User: The target is a transcriptional regulator, or possibly one domain of it: MPQPAPPHSPRRLTAEVDGTFAVFLIGMRINQPWKVWAWLPVILAMPRMLRELGERPDLGLLATQMQGGLLVQYWRDVQSLNAYARSRDHAHLPAWREFNHRARRARGAVGIWHETYVVGPGQYETVYVDMPRYGLGRAGRLVEAGGHRQSAEGRLRGGPADARPA

The starting design is a 66-residue minibinder: SVVENLREVVLFFIEILKRMIRRLREEGGKMTPKERKEVETAIKIVARVIIDVAKELLEAIKRENQ

Predicted starting complex, target first:
């Protein structure tokens, strides 16, 4: 009788997303919080945007992770992200042109930034240890980080073909 | 989830509120009356936003329970 293997409780998981996807980082630094007229309209749009995108998966947002004032969005593709950013029918940045004008008038009371990355197979790796679904793990499939997935190199290469020396 | 994201939004506004209160306590004596009024007004506005987002949070929780 073969020794029963303990149930594999995934303590080390990694996320896999099919194909190419986009990662969008967006944030705001409030340099002078008392100048609320400069920054508040953009922030007030955020709860509406999060609700709309959560209710409309057809728009292409796979997952959102927010922490510490940073918004990380995982998009099916960059085309969906750009279409949403330009759309008048969505709550995303409904006054972003006006926001830029107001930010200049606020003389640095608020800073804004974003970064977009297009990520394909072999261009990412993740590890989650005793975490709930988090980050990219909310956008994709979570699998055990064992076998060829034990190392960052293996996870970047996606398979046994990554036979490089450790 | 929407609930987790809205929670983070509430925490963001709370941190902003804390920064303004700290400035008022530490620098209020150096402020003109106009500057002090501006900070006090900002505190009231941010406090109201926290309430409004908390209402959205409650609505989102109700949706998850359906």
């Amino acid at each position: 009788m073969p020794q029963p293997a303990p149930p594999h409780s995934p303590r080390r998981l990694t996320a896999e997303v099919d194909g190419t996807f986009a990662v969008f980082l967006i944030g705001m630094r409030i340099n002078q919080p008392w100048k609320v007229w400069a920054w508040l309209p953009v922030i007030l749009a955020m709860p509406r945007m999060l609700r709309e995108l959560g209710e409309r998966p057809d728009l292409g947002l796979l997952a959102t992770q927010m922490q510490g004032g940073l918004l990380v969005q995982y998009w099916r593709d960059v085309q969906s992200l750009n279409a949403y950013a330009r759309s008048r029918d969505h709550a995303h940045l409904p006054a972003w042109r006006e926001f830029n004008h107001r930010a200049r008038r606020a003389r640095g009371a608020v800073g804004i930034w974003h970064e977009t990355y297009v990520v394909g197979p072999g261009q990412y790796e993740t590890v989650y240890v005793d975490m709930p679904r988090y980050g990219l793990g909310r956008a994709g499939r979570l699998v055990e980080a064992g076998g060829h997935r034990q190392s960052a190199e293996g996870r970047l290469r996606g398979g046994p073909a990554d036979a490089r020396p450790a | 989830s929407v609930v987790e994201n809205l929670r983070e939004v509430v925490l963001f506004f709370i941190e902003i509120l804390k920064r303004m209160i700290r400035r008022l306590r530490e620098e209020g004596g150096k402020m003109t009356p106009k500057e002090r009024k501006e900070v006090e007004t900002a505190i009231k506005i941010v406090a109201r936003v926290i309430i409004d987002v908390a209402k959205e949070l409650l609505e989102a929780i109700k949706r998850e329970n359906q």

What does the site look like?

Reply: Target helices supply a mostly hydrophobic surface of V36, W39, L40, I43, L44, P47 and L50, along with the positively charged R51 and R138. Strands contribute I30, M66 and Q67, and loops add N31, P33, W34, K35, G68 and G69. All structures and outcomes here are predictions, with no measurements behind them.

User: What does F12Y do in the binder's first helix?

Reply: F12Y scores about level with the starting design, which remains the best design so far. That design has no reliable placement on the target. Y12 lies against target M28, I43, M46, P47 and M66 and hydrogen-bonds to the I43 backbone, but these contacts bring no overall gain.

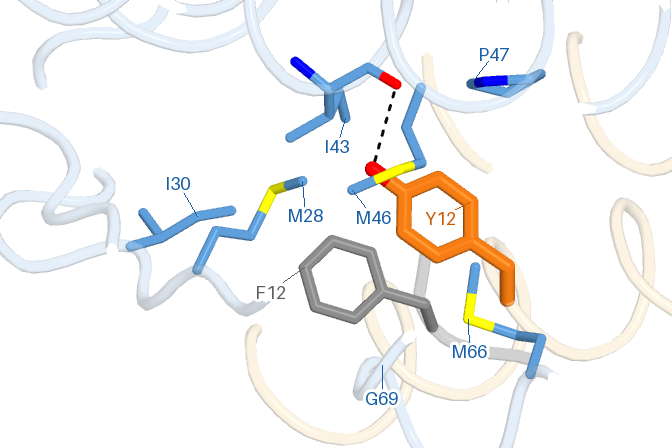
F12Y is shown with the old side chain in gray, the new one in orange, and target residues including I43, M46 and M66 in blue. Here and below, any dashes link polar atoms that lie close in one sampled model; the description keeps to bonds found in a majority of the models.

User: What about R23V, further along that helix?

Reply: R23V makes no appreciable difference and is not kept. A short, branched side chain replaces the long, charged one and meets target P33. The starting placement is too uncertain to say what the arginine contacts.

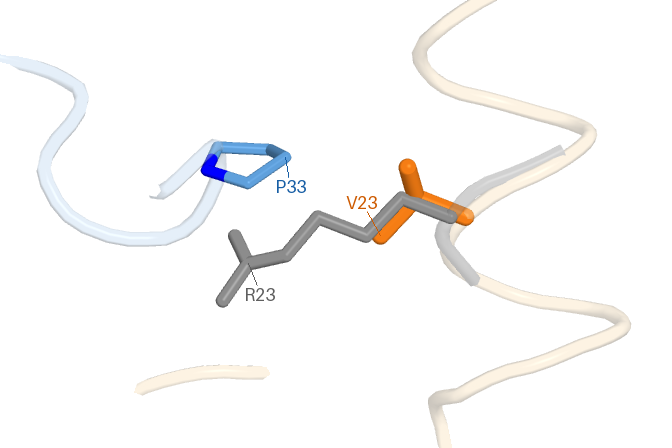
R23V is shown beside target P33, with the old binder laid onto the new pose.

User: And a larger ring at binder position 12, with F12W?

Reply: The F12W mutant scores much like the start, which stays in place. Neither ring gives the binder a dependable position, so there are no trustworthy contacts to compare.

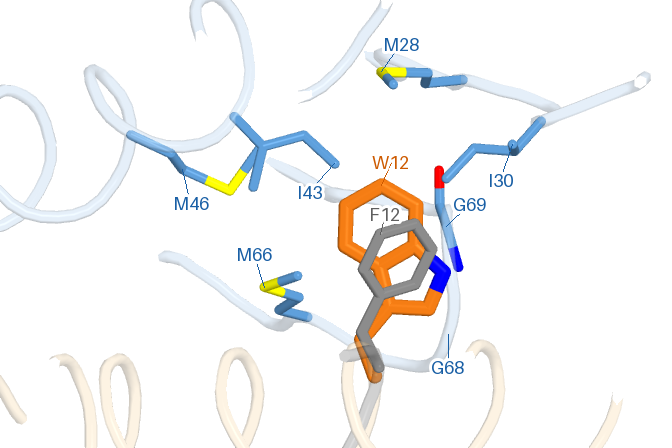
F12W is shown with target residues including M28, I30, I43 and M66.

User: How does the charge reversal E4R fare in the first helix?

Reply: E4R is predicted to be neutral and is left out. The binder's placement is uncertain with either charge, so this says little about which one suits a docked binder.

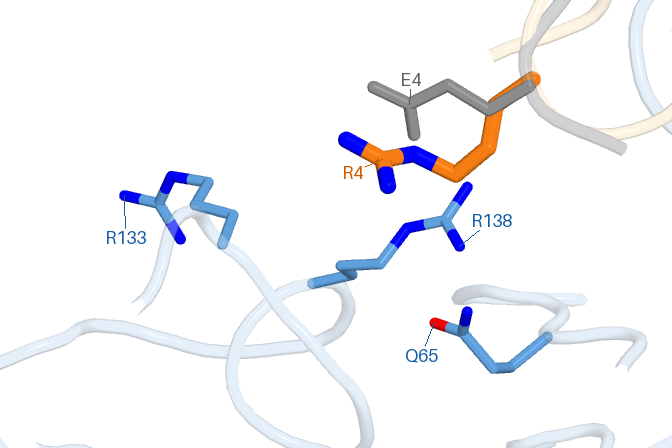
E4R is shown with target Q65, R133 and R138.

User: What happens with E56D in the binder's second helix?

Reply: E56D leaves the prediction essentially unchanged, and the start is retained. Aspartate keeps the negative charge on a chain one carbon shorter, and where the binder sits remains unresolved.

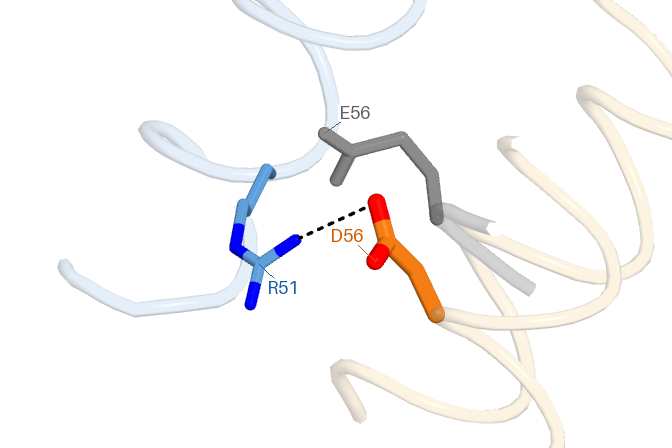
E56D is shown with target R51.

User: And V49A, also in the second helix?

Reply: With V49A the modelled interface improves greatly, making this mutant the best design so far. The valine version cannot be placed reliably, whereas A49 just grazes target L40. Valine's two extra methyl groups may crowd this spot, with alanine letting the helix settle against the target.

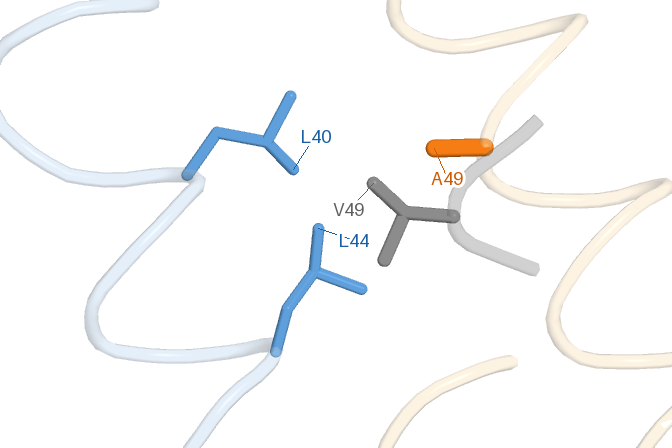
V49A is shown with target L40 and L44.

User: With A49 in place, what does the nearby A47G do?

Reply: A47G is predicted to be tolerated, without a gain, so the alanine stays. Neither residue keeps a consistent contact with the target. Glycine generally destabilizes helices, but no such cost is evident here.

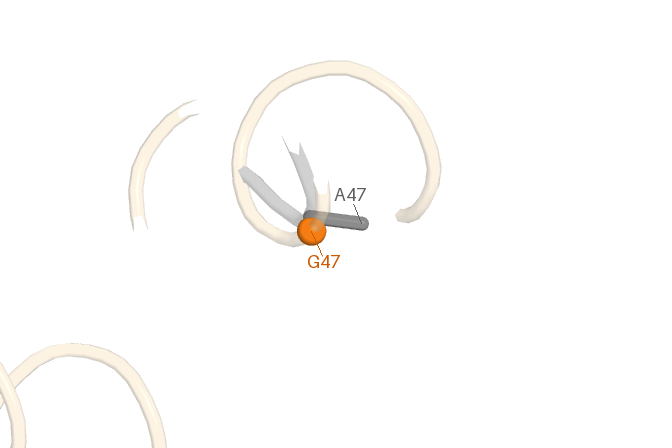
A47G is shown with no target residue close enough to draw.

User: What about V2D, at the beginning of the first helix?

Reply: V2D is predicted to be advantageous and joins V49A in the best design so far. Valine only brushes target R51, while aspartate forms a salt bridge with it. That charge pairing probably explains the gain, and an acidic residue also generally suits a helix's amino-terminal end.

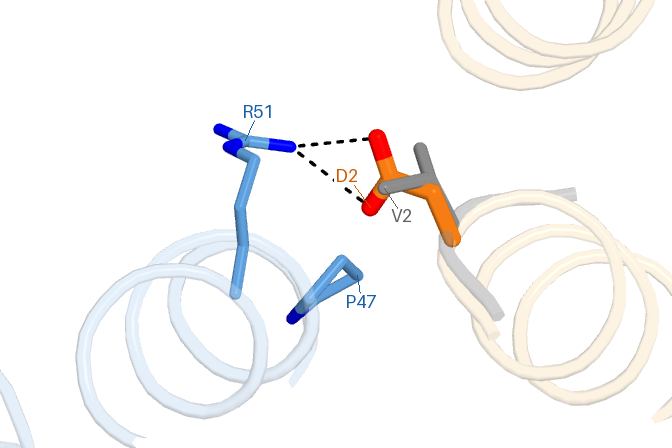
V2D is shown with target P47 and R51.

User: How does M20L in the first helix compare?

Reply: M20L scores on a par with the best design so far and is not adopted. Both side chains rest against target P33 and W34, suggesting that this loop accepts either hydrophobic shape.

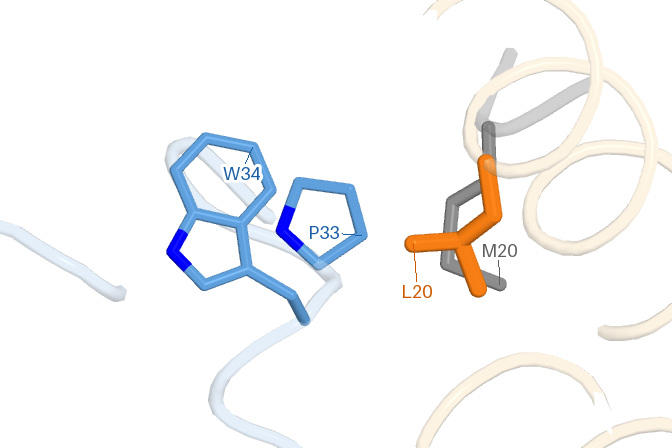
M20L is shown with target P33 and W34.

User: What if E8Q removes a charge from that helix?

Reply: The modelled interface holds steady with E8Q, so E8 remains. Glutamate contacts target M66 and Q67 and hydrogen-bonds to the G68 backbone, while glutamine keeps only the M66 contact. The lost interactions appear dispensable.

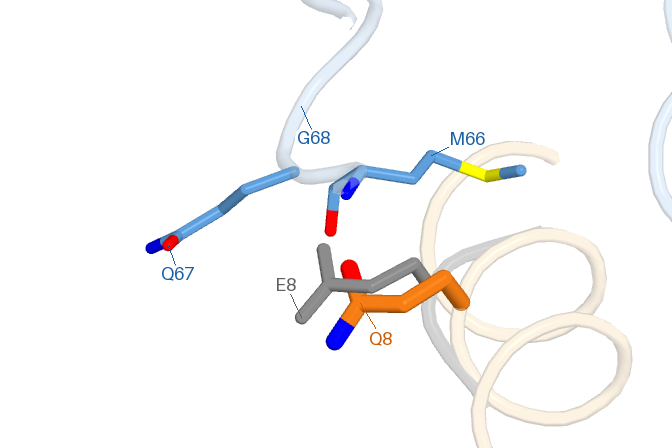
E8Q is shown with target M66, Q67 and G68.

User: And K44I in the second helix?

Reply: K44I has no clear effect and is set aside. Neither lysine nor isoleucine engages the target persistently, so the added hydrophobic surface seems to have no partner.

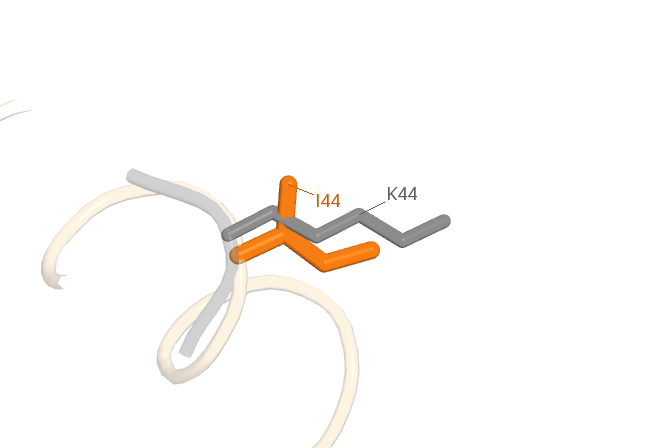
K44I is shown with no target residue within drawing range.

User: What does F12W do now that the binder carries D2 and A49?

Reply: F12W again scores about the same, and F12 is retained. Both rings contact target I30, I43, G68 and G69. Tryptophan trades target W39 for M28, and binder I16 loses its contact with target P33, so the gains and losses may cancel.

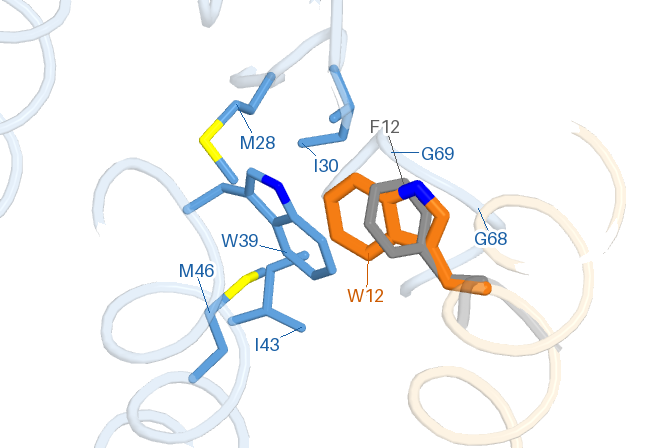
F12W is shown with target residues including M28, I30, W39 and I43.

User: And F12L at the same position?

Reply: F12L is predicted to be tolerated but offers no advantage, so it is not carried forward. Leucine keeps target I43 and G69 while giving up I30, W39 and G68, and binder I16 again parts from target P33. An aromatic ring apparently is not essential here.

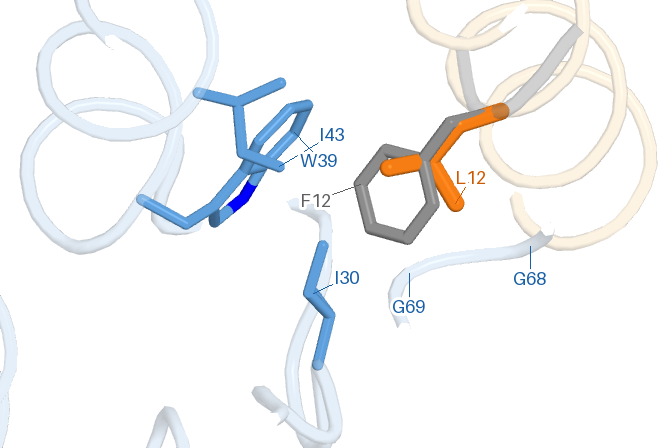
F12L is shown with target I30, W39, I43, G68 and G69.

User: What comes of A54S in the second helix?

Reply: A54S neither helps nor harms the modelled interface, and A54 stays. Serine adds a hydroxyl group but, like alanine, finds no lasting partner on the target.

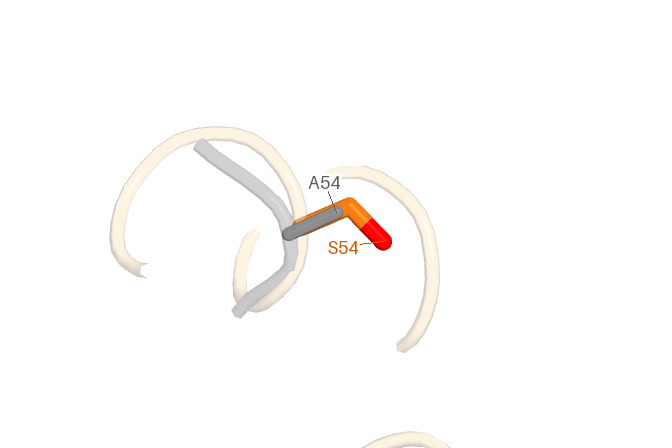
A54S is shown without target residues, as none is near enough.

User: How does R23I fare in the first helix?

Reply: With R23I the modelled interface deteriorates sharply, so R23 is kept. Arginine lies against target W34, whereas isoleucine meets P33 and the binder shifts. Binder D2, L6 and V9 lose their respective contacts with target R51, P47 and I43. New hydrogen bonds, from the binder's S1 backbone to target R138 and from binder N5 to the target's T64 and M66 backbones, do not compensate. Arginine's reach to W34 may help hold the alignment. R23V may be neutral only because the starting design has no settled alignment to lose.

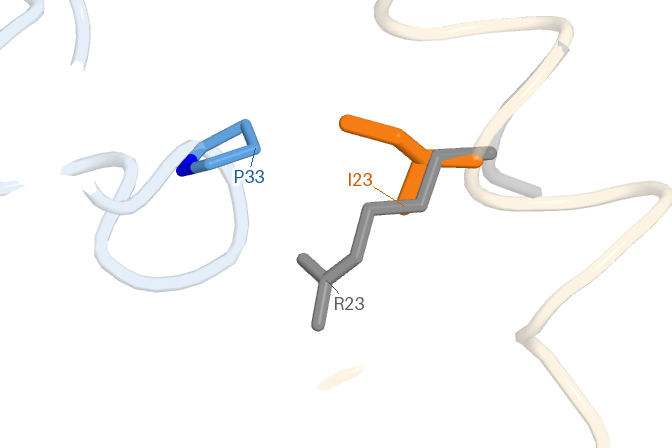
R23I is shown beside target P33, with the old binder laid onto the new pose.

User: What about F13W, in the middle of that helix?

Reply: F13W scores far below the best design so far and is dropped. Phenylalanine sits among target W39, L40, I43 and L44. Tryptophan keeps I43 and L44 but leaves the others for P47, and the binder moves. Despite new contacts with target R138, M66 and M46, binder D2 and E4 lose their salt bridges to target R51 and R138, and binder L6 leaves P47. The larger ring probably does not fit the original arrangement.

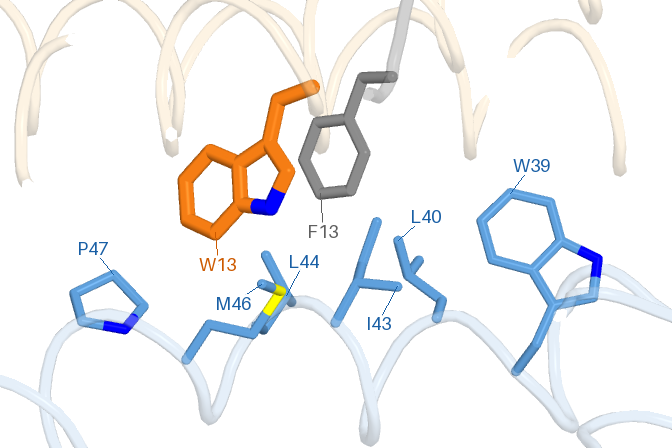
F13W is shown with target residues including W39, L40, I43, L44 and P47.

User: And V9R, one helical turn earlier?

Reply: V9R is predicted to be severely damaging, so V9 stays. Valine nestles against target I43 and P47, while arginine only skims P47. Binder D2, L6 and E8 lose their contacts with target R51, P47 and M66, respectively. Binder I45 gains target W37, but binder R19 approaches the like-charged target R29. A long, charged side chain seems poorly suited to this hydrophobic patch.

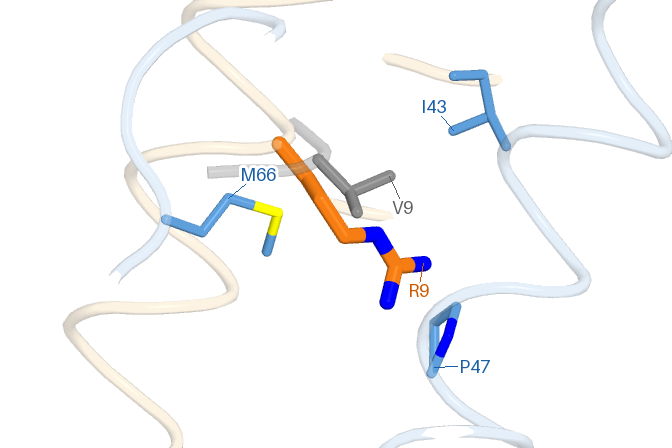
V9R is shown with target I43, P47 and M66.

User: What does F13L do in the first helix?

Reply: The F13L mutant scores above the best design so far and takes its place. Leucine keeps target W39 but gives up phenylalanine's contacts with L40, I43 and L44. Meanwhile, binder A49 goes from grazing target L40 to resting against it. The smaller side chain may let the second helix seat better, which would also fit the cost of tryptophan here.

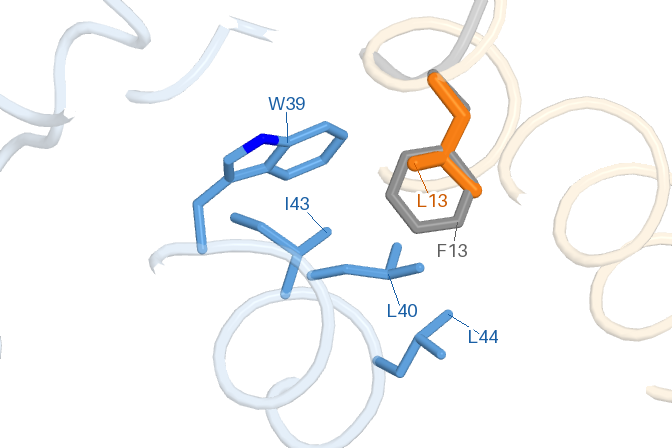
F13L is shown with target W39, L40, I43 and L44.

User: Which design is best overall?

Reply: The mutant combining V2D, F13L and V49A scores far above the start and has a confidently predicted interface. Its sequence is: SDVENLREVVLFLIEILKRMIRRLREEGGKMTPKERKEVETAIKIVARAIIDVAKELLEAIKRENQ

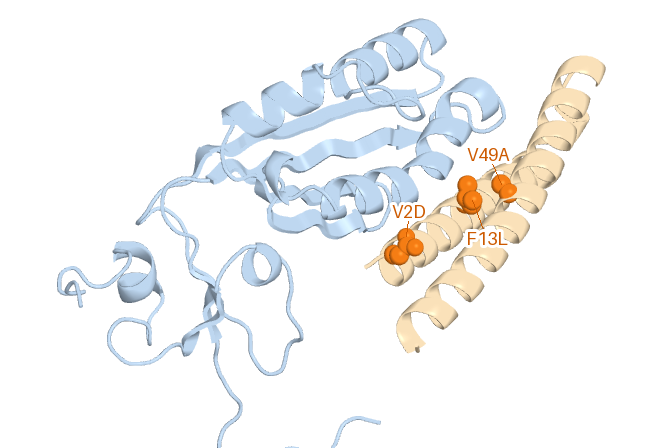
The whole complex is shown with the target in pale blue, the binder in pale orange, and the V2D, F13L and V49A side chains as orange spheres.

User: So what does this target want from a binder?

Reply: The predictions favor a hydrophobic face with carefully sized side chains. On the binder's first helix, L6, V9, F12, L13 and I16 cover the target surface formed by P47, I43, W39 and I30, while M20 and R23 meet target W34. On the second helix, E38, V39 and A42 also adjoin W34, and I45, V46 and A49 meet target V36, W39 and L40, respectively.

They favor alanine over valine at binder position 49 and leucine over the aromatic rings tried at 13. Position 12 accepts phenylalanine, tryptophan or leucine, and 20 accepts methionine or leucine. At the edge, acidic binder residues D2 and E4 pair with target R51 and R138, although binder R63 remains close to the like-charged R51.

The substitutions to avoid, on these predictions, are tryptophan at 13, arginine at 9 and isoleucine at 23. Those tried at binder positions 44, 47 and 54, away from the target, offer no predicted benefit.